Target, antitoxin Xre/MbcA/ParS-like toxin-binding domain-containing protein from bacteria: MSVPANQVLNLQSDQTRKDLARTVAALFEKWGLSAEEQLLLLGMSPESRKVLPQYRRGERALPNAPDTLARVGYLLGIHKGLRLLFPESEALRFGWVKLRNRVLEGHTPLEVMLTDGLLGVARIARFIDFQRGQ

Starting nanobody, numbered sequentially along the chain: QVQLQESGGGLVQAGGSLRLSCAVSGSIRSLNFMDWYRQAPGKQRELVASLLGVDLTGYADSVKGRFTITRDNAKNTVYLQMNSLKPEDTAVYYCHAERMTGSGSRRSEHYWGQGTQVTVSS

A model of the two together, with the target as the first chain:
Amino acid sequence: MSVPANQVLNLQSDQTRKDLARTVAALFEKWGLSAEEQLLLLGMSPESRKVLPQYRRGERALPNAPDTLARVGYLLGIHKGLRLLFPESEALRFGWVKLRNRVLEGHTPLEVMLTDGLLGVARIARFIDFQRGQ
Amino acid sequence: QVQLQESGGGLVQAGGSLRLSCAVSGSIRSLNFMDWYRQAPGKQRELVASLLGVDLTGYADSVKGRFTITRDNAKNTVYLQMNSLKPEDTAVYYCHAERMTGSGSRRSEHYWGQGTQVTVSS
Repeated sequence: MSVPANQVLNLQSDQTRKDLARTVAALFEKWGLSAEEQLLLLGMSPESRKVLPQYRRGERALPNAPDTLARVGYLLGIHKGLRLLFPESEALRFGWVKLRNRVLEGHTPLEVMLTDGLLGVARIARFIDFQRGQ
Repeated sequence: QVQLQESGGGLVQAGGSLRLSCAVSGSIRSLNFMDWYRQAPGKQRELVASLLGVDLTGYADSVKGRFTITRDNAKNTVYLQMNSLKPEDTAVYYCHAERMTGSGSRRSEHYWGQGTQVTVSS
């Protein structure tokens, strides 16, 4: 029998989800985000604040939940895209989400992501992909 | 302290294959991104493949379906399998890693290998 349909989804092992958690938590620190902002971007309630240091230290895996994994995938994708767009300026790469943007009607990318949930995060990720061209 | 060392480059005919290796000194798990870049003469360096964890990958459109990035944590090594090579793939290939650590700074640590030449002849 060929590969079952759900074996592709098993690529998100416990260790992989810990690595993702550590990396996105580190990215949040480089973006200068508060704990509340970090939880909002992850789609988590304020009561979950204590998991953030555990993620940062690599001690806790992200939930194996499609919403959480999609959010993290988009967030890490934004950073990858910014490395390509701004290869000469780490200050711009890590500051970009807080810069007002005319295409976003004067809002910051961070404001869009915080306000519009998963769709906002996805919109900013696609915006970065478009800016990179093909 | 992390150091990266590439190997596996060389001369190959179009349609052929090569596998590049990137040996990592230090803990490969401490790194947030492992990547392969390439730079052809007279061109800007470009990202070819990126890997986070063991299975979260990304590829440049020009190499999708032909190149595969993998890692072996036991051997502390990242690989780039390059199939169906074209003359346009001729470049120096660089292993790169980013570690998002460092107190009080909005900077990442970046590690680069010295590069390995890949030349694809027709």

All structures and binding outcomes described here were predicted by computation, and none was measured in an experiment.

## Variant 1: M100F

The CDR3 edit M100F was predicted to boost binding. The binder's Met100 had rested against target residues Thr23, Ala26, Leu27 and Lys30. Phe100 gave up Thr23, kept the others and reached His79 and Phe94, suggesting that a rigid ring suited this largely hydrophobic helical surface better than flexible methionine. The variant became the current lead.

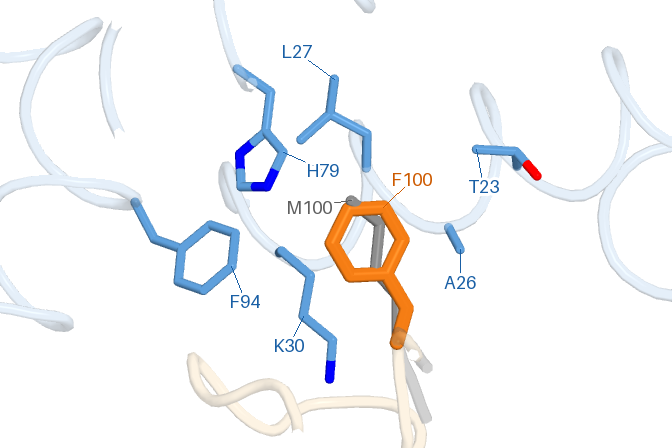
M100F, with the old side chain in gray, the new one in orange and target residues Thr23, Ala26, Leu27, Lys30, His79 and Phe94 in blue. Only one of the repeated predictions is pictured each time, with dashes for its possible hydrogen bonds; the discussion ignores those that don't recur across predictions.

## Variant 2: N32L, E98W, H110E

Combining N32L in CDR1 with E98W and H110E in CDR3 gave a design far inferior by the score. It could not be placed reliably on the target. In the current lead, Asn32 hydrogen-bonded to target Thr23, Glu98 bonded to target His79 and Arg83, and His110 made little contact. Replacing the first two with hydrophobic residues plausibly removed polar anchors, although no edit was isolated.

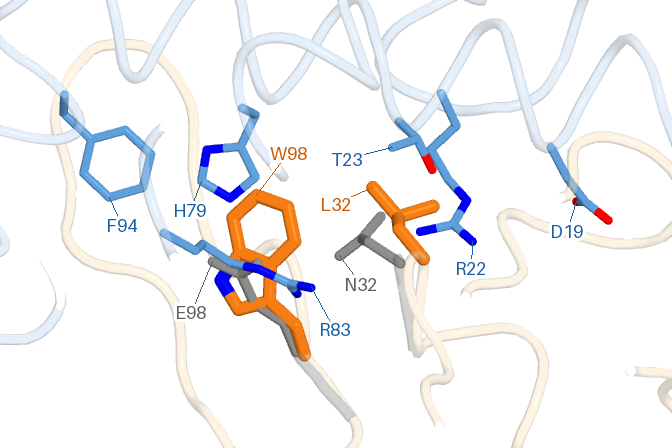
E98W and N32L laid onto the earlier pose, near target Thr23, His79 and Arg83.

## Variant 3: Y59D, R107E

Predicted binding rose with Y59D in CDR2 and R107E in CDR3. Binder position 59 had no steady target contact before or after. Glu107 kept the backbone hydrogen bond to target Lys30 but put a negative charge near target Glu90. The pose shifted, bringing the binder's Phe33 against target Lys80 and its Leu52 against Leu20 and Lys80. The edited residues' own contacts did not explain the gain. Both edits were carried forward.

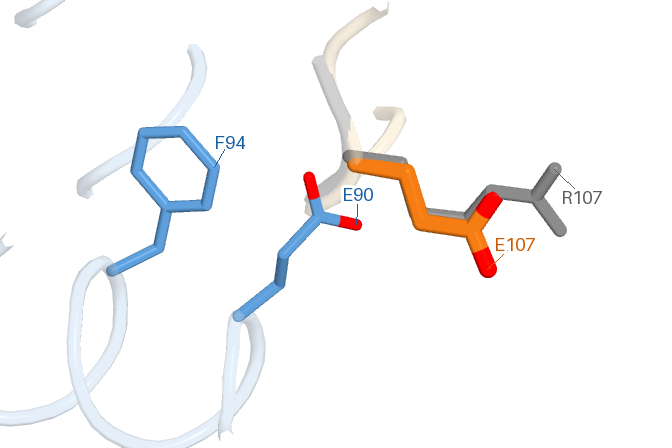
R107E beside target Glu90 and Phe94.

## Variant 4: G53P, L56S, E107R

The CDR2 edits G53P and L56S, together with the reversion E107R, were superior by the score. Where the binder's Gly53 had only grazed the target, Pro53 nestled against Leu9, Leu11, Leu20 and Gly73. Ser56 exchanged leucine's contact with target Gly73 for a hydrogen bond to Lys80, and Arg107 removed the like-charge pairing with target Glu90. Added hydrophobic contact, a new hydrogen bond and relieved repulsion could each have helped. This variant became the current lead, retaining Phe100 and Asp59.

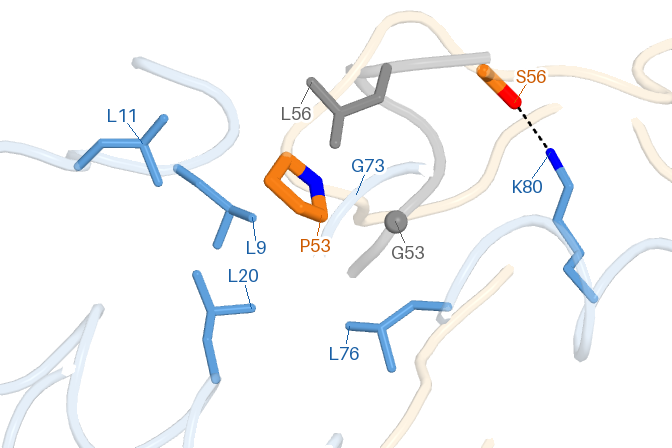
G53P and L56S, with the old binder laid onto the new pose, among target Leu9, Leu11, Leu20, Gly73 and Lys80.

## Variant 5: R106S

R106S in CDR3 left predicted binding essentially unchanged. The binder's Arg106 had leaned on target Phe94, which the shorter serine only brushed. Hydrogen bonds from binder Ser103 to target Glu29 and from binder Arg107 to target Lys30 also disappeared, so these contacts appeared dispensable. The current lead was kept.

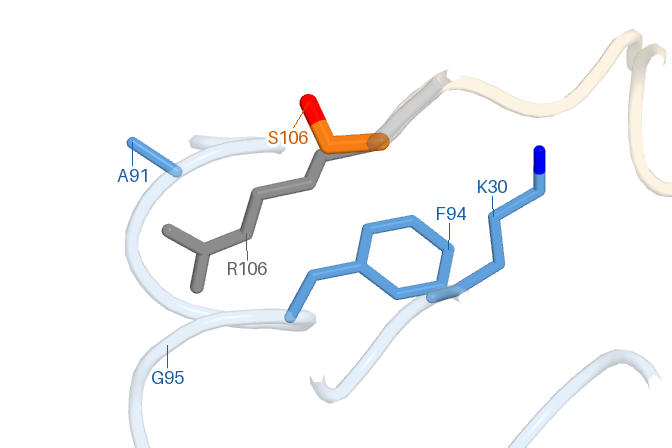
R106S near target Lys30 and Phe94.

## Variant 6: F33W, L51I

Together, F33W in CDR1 and L51I in CDR2 were predicted to diminish binding sharply. Trp33 kept phenylalanine's contacts with target Thr23, Leu76 and His79 and added Lys80 and Arg83, while Ile51 lost leucine's hold on target Val8 and Leu9. The pose shifted, and the binder's Pro53 left target Leu9 and Gly73. Either the bulkier ring or the altered branching may have unseated CDR2 from the target's N-terminal loop.

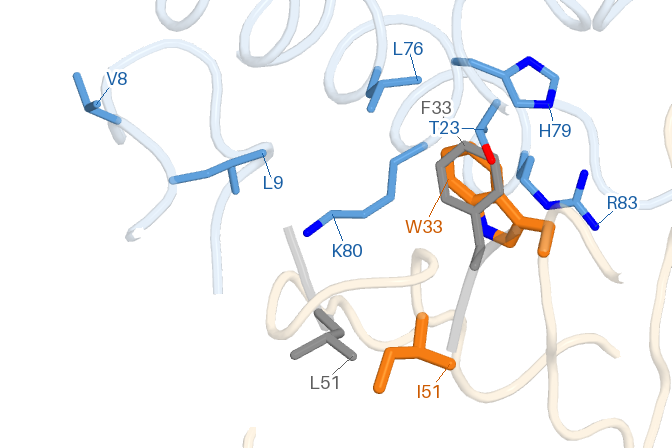
F33W and L51I with target Val8, Leu9, Thr23, Leu76, His79, Lys80 and Arg83.

## Variant 7: F100L, S108K

The CDR3 pair F100L and S108K was far inferior by the score. Leu100 retained target Ala26, Leu27 and Phe94 but not Lys30 or His79. The binder's Ser108 had lain against target Phe94 and made a backbone hydrogen bond to Glu90, whereas Lys108 made no steady contact. Binder Pro53 also lost target Leu9 and Gly73. A long, charged side chain may have fitted poorly where serine sat, but this variant alone could not separate the edits.

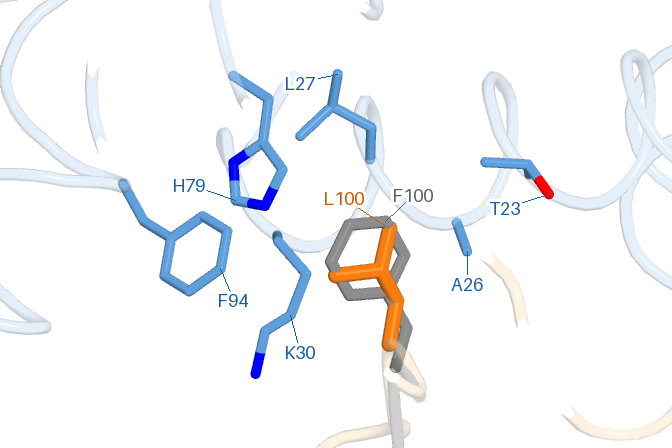
F100L among target Ala26, Leu27, Lys30, His79 and Phe94.

## Variant 8: G58D, H96E

With G58D in CDR2 and H96E in CDR3, predicted binding fell. The binder's Gly58 had made a backbone hydrogen bond to target Arg132, while Asp58 only skimmed the target's N-terminus, from Ser2 to Ala5. Glu96 formed a salt bridge with target Arg83, which histidine had scarcely reached. Any benefit from that charge pair was apparently outweighed, perhaps by losing glycine's close backbone approach.

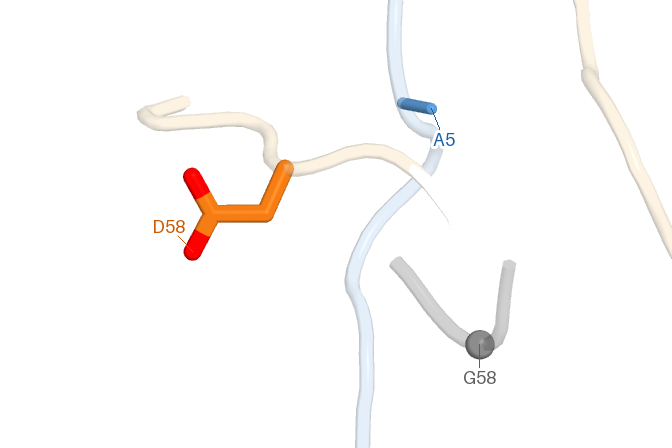
G58D near target Ala5, with the old binder laid onto the new pose.

## Variant 9: S50V

The single CDR2 edit S50V was predicted to diminish binding greatly. Serine and valine both lay against target Lys80, but the binder's framework residue Leu47 lost its contact with that lysine, and its Ser108 gained a hydrogen bond to target Glu90. These modest changes did not account for so large a loss. One possibility is that branched, nonpolar valine crowded a site suited to a small polar residue.

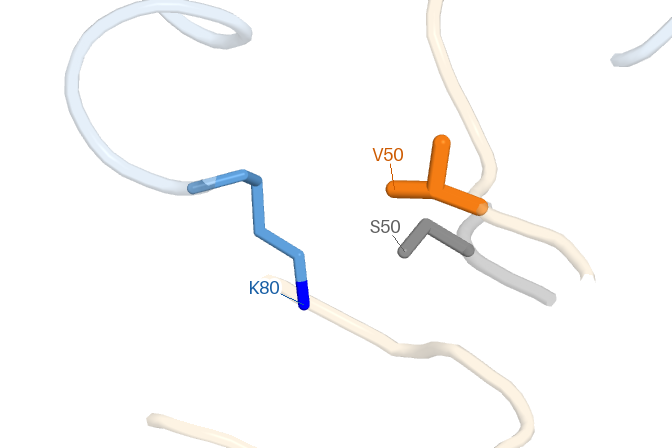
S50V beside target Lys80.

## Variant 10: P53N, R107Y, H110N

P53N in CDR2, with R107Y and H110N in CDR3, proved inferior by the score. Asn53 kept none of proline's contacts with target Leu9, Leu11, Leu20 and Gly73. Tyr107 preserved arginine's contacts with target Lys30 and Glu90, and binder position 110 remained marginal. Placing a polar residue at the target's leucine cluster was the likeliest cause, though it was not tested alone.

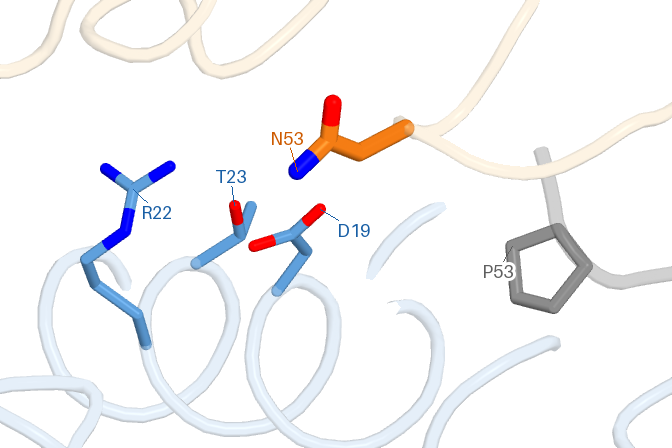
P53N, with the old binder laid onto the new pose and target Asp19, Arg22 and Thr23 drawn.

## Variant 11: L52N, D59S, F100N

A steep drop in predicted binding followed L52N and D59S in CDR2 with F100N in CDR3. No dependable binding geometry emerged. In the current lead, Leu52 lay against target Leu76 and Lys80, Phe100 filled the patch between target Leu27 and Phe94, and Asp59 hardly contacted the target. Making two hydrophobic contact residues polar at once probably cost too much.

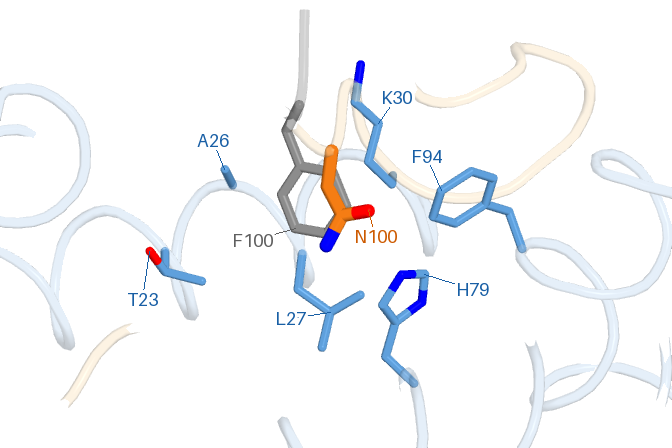
F100N laid onto the earlier pose, among target Ala26, Leu27, Lys30, His79 and Phe94.

## Variant 12: R106G

R106G was level with the current lead by the score. Like serine, glycine at this binder position gave up close contact with target Phe94, and the same neighboring hydrogen bonds to target Glu29 and Lys30 were lost. The arginine side chain seemed to contribute little, and the edit was not adopted.

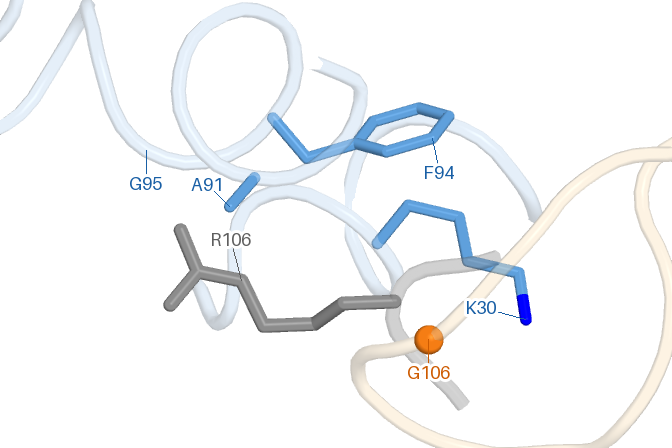
R106G near target Lys30 and Phe94.

## Variant 13: N32Y

On its own, N32Y in CDR1 was predicted to diminish binding severely. The position of the binder on the target became uncertain. Its Asn32 had sat against target Thr23 and hydrogen-bonded to it, and a large aromatic ring probably could not reproduce that compact polar fit. This agreed with the loss in variant 2, which carried leucine here.

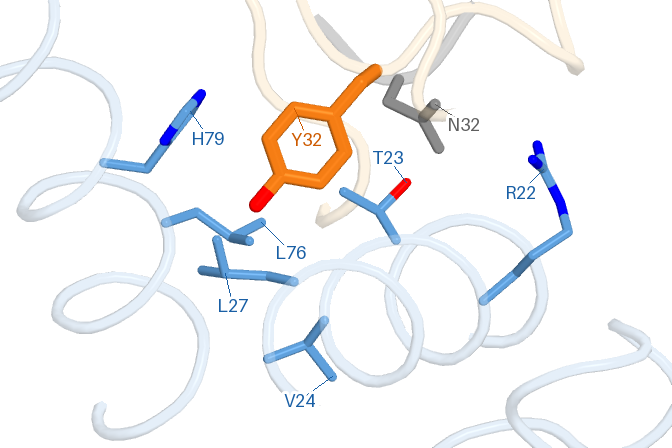
N32Y laid onto the earlier pose, near target Arg22, Thr23, Leu76 and His79.

## Variant 14: P53S, S56L, F100M

P53S, combined with the reversions S56L and F100M, was inferior by the score. Ser53 lost proline's close fit against the target's leucines, and Leu56 could not form serine's hydrogen bond to target Lys80. Met100 still reached target Phe94 and regained Thr23, but lost His79. The edits undid much of what variants 1 and 4 had introduced, and their shares of the loss were unresolved.

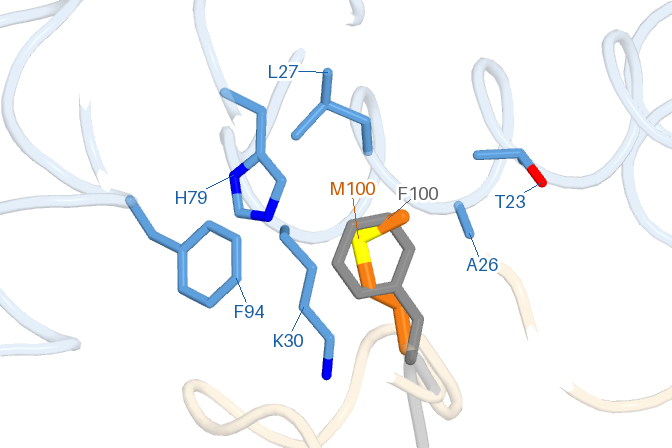
F100M among target Thr23, Ala26, Leu27, Lys30, His79 and Phe94.

## Variant 15: D35S, L52F, P53T

D35S in CDR1, with L52F and P53T in CDR2, was predicted to diminish binding. Ser35 reduced a salt bridge with target Arg83 to a hydrogen bond. Phe52 moved from target Leu76 and Lys80 to Leu9 and Leu20, Thr53 left the leucine cluster for Lys80, and both made backbone hydrogen bonds to target Gln7. The rearranged loop apparently did not make up for the lost charge pair and proline contacts.

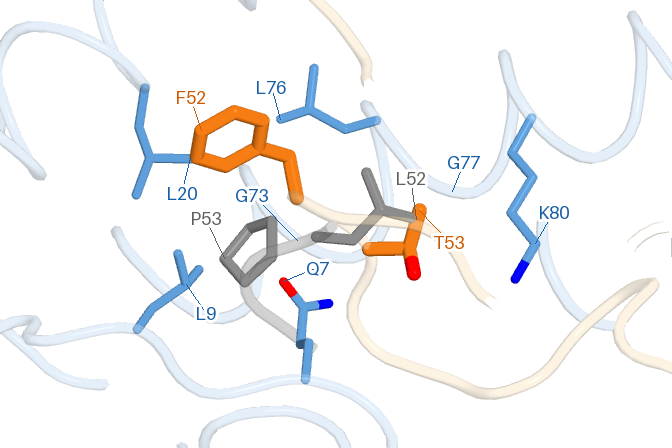
P53T and L52F, with the old binder laid onto the new pose, near target Gln7, Leu9, Leu20, Leu76 and Lys80.

## Variant 16: R106N

Predicted binding held steady with R106N. Asparagine kept arginine's contact with target Phe94, and the binder's Ser108 gained a hydrogen bond to target Glu90. With serine and glycine also neutral, position 106 appeared to need neither charge nor bulk. The current lead stayed in place.

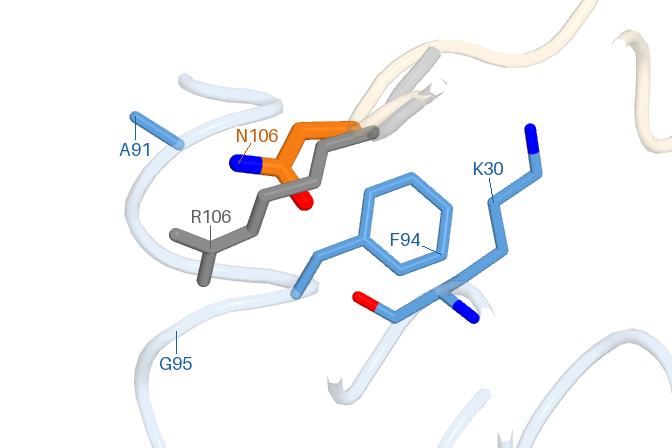
R106N near target Lys30 and Phe94.

## Variant 17: N32L, V54F

N32L in CDR1 paired with V54F in CDR2 was far inferior by the score. The modelled complex was too uncertain to assign contacts. Leucine again removed the side-chain hydrogen bond to target Thr23, and phenylalanine added bulk where the binder's Val54 had fitted against target Gly73. Since every replacement of Asn32 had accompanied a large loss, the effect of V54F remained unknown.

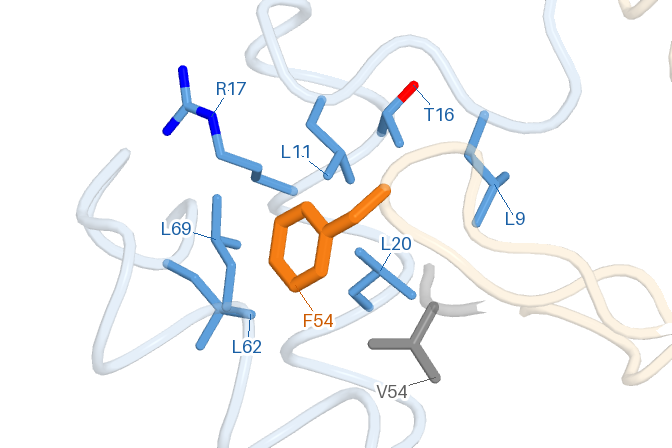
V54F laid onto the earlier pose, near target Leu9, Leu11, Leu20 and Leu69.

## Variant 18: F100L

F100L alone scored about the same as the current lead. Leucine kept target Ala26, Leu27 and Phe94 and lost Lys30 and His79, so a well-shaped hydrophobic side chain seemed sufficient without an aromatic ring. This pointed to S108K, alone or in combination, as the source of the loss in variant 7. The edit was not adopted.

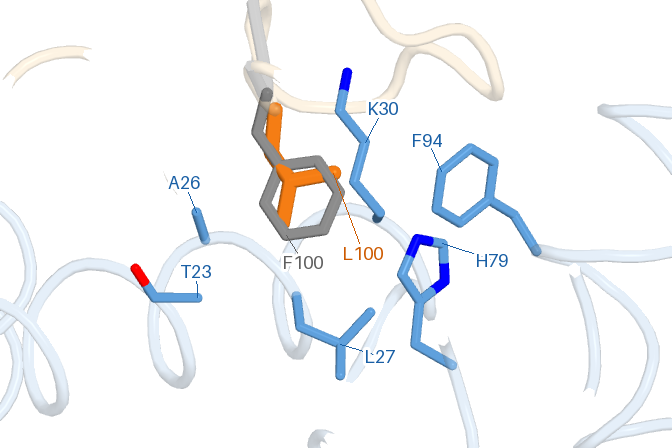
F100L among target Ala26, Leu27, Lys30, His79 and Phe94.

## Final design and target preferences

The best design was variant 4, which carried G53P, L56S, Y59D and M100F. It was far superior to the starting nanobody by the score, and its interface was predicted with confidence.

Final sequence: QVQLQESGGGLVQAGGSLRLSCAVSGSIRSLNFMDWYRQAPGKQRELVASLLPVDSTGDADSVKGRFTITRDNAKNTVYLQMNSLKPEDTAVYYCHAERFTGSGSRRSEHYWGQGTQVTVSS

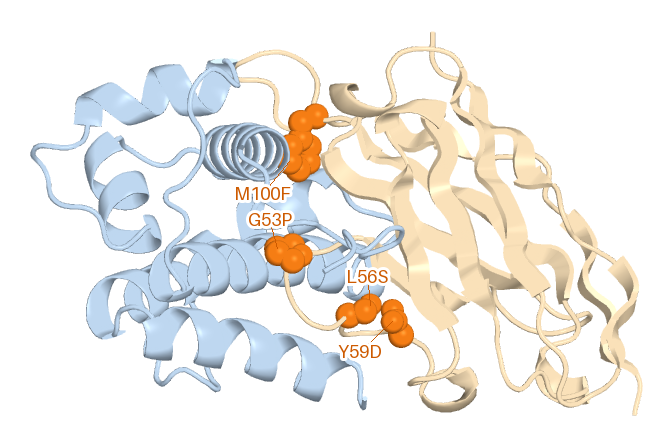
The final complex, with the target in pale blue, the binder in pale orange and side chains that differ from the start as orange spheres.

The predictions favored hydrophobic contact at two target sites. The helical patch of Ala26, Leu27 and Phe94 accepted phenylalanine or leucine at binder position 100, and phenylalanine outscored methionine. The surface formed by target Val8, Leu9, Leu11, Leu20, Gly73 and Leu76 was covered by the binder's Leu51, Leu52, Pro53 and Val54. Every variant with a polar replacement for Pro53 fared worse, although each also carried other edits.

Around these sites, the predictions favored compact polar side chains. The clearest cases were binder Asn32 against target Thr23 and binder Ser50 against target Lys80, where single edits caused large predicted losses. Less direct evidence supported keeping the binder's Ser56 near target Lys80, Gly58 near Arg132, Ser108 near Glu90 and Phe94, and acidic Asp35 and Glu98 paired with Arg83. Binder position 106 tolerated every residue tried.

Overall, the predictions argued against larger or more hydrophobic residues at binder positions 32 and 50, lysine at 108, and polar residues at the hydrophobic sites. New contacts were a poor guide when established ones were lost along the way.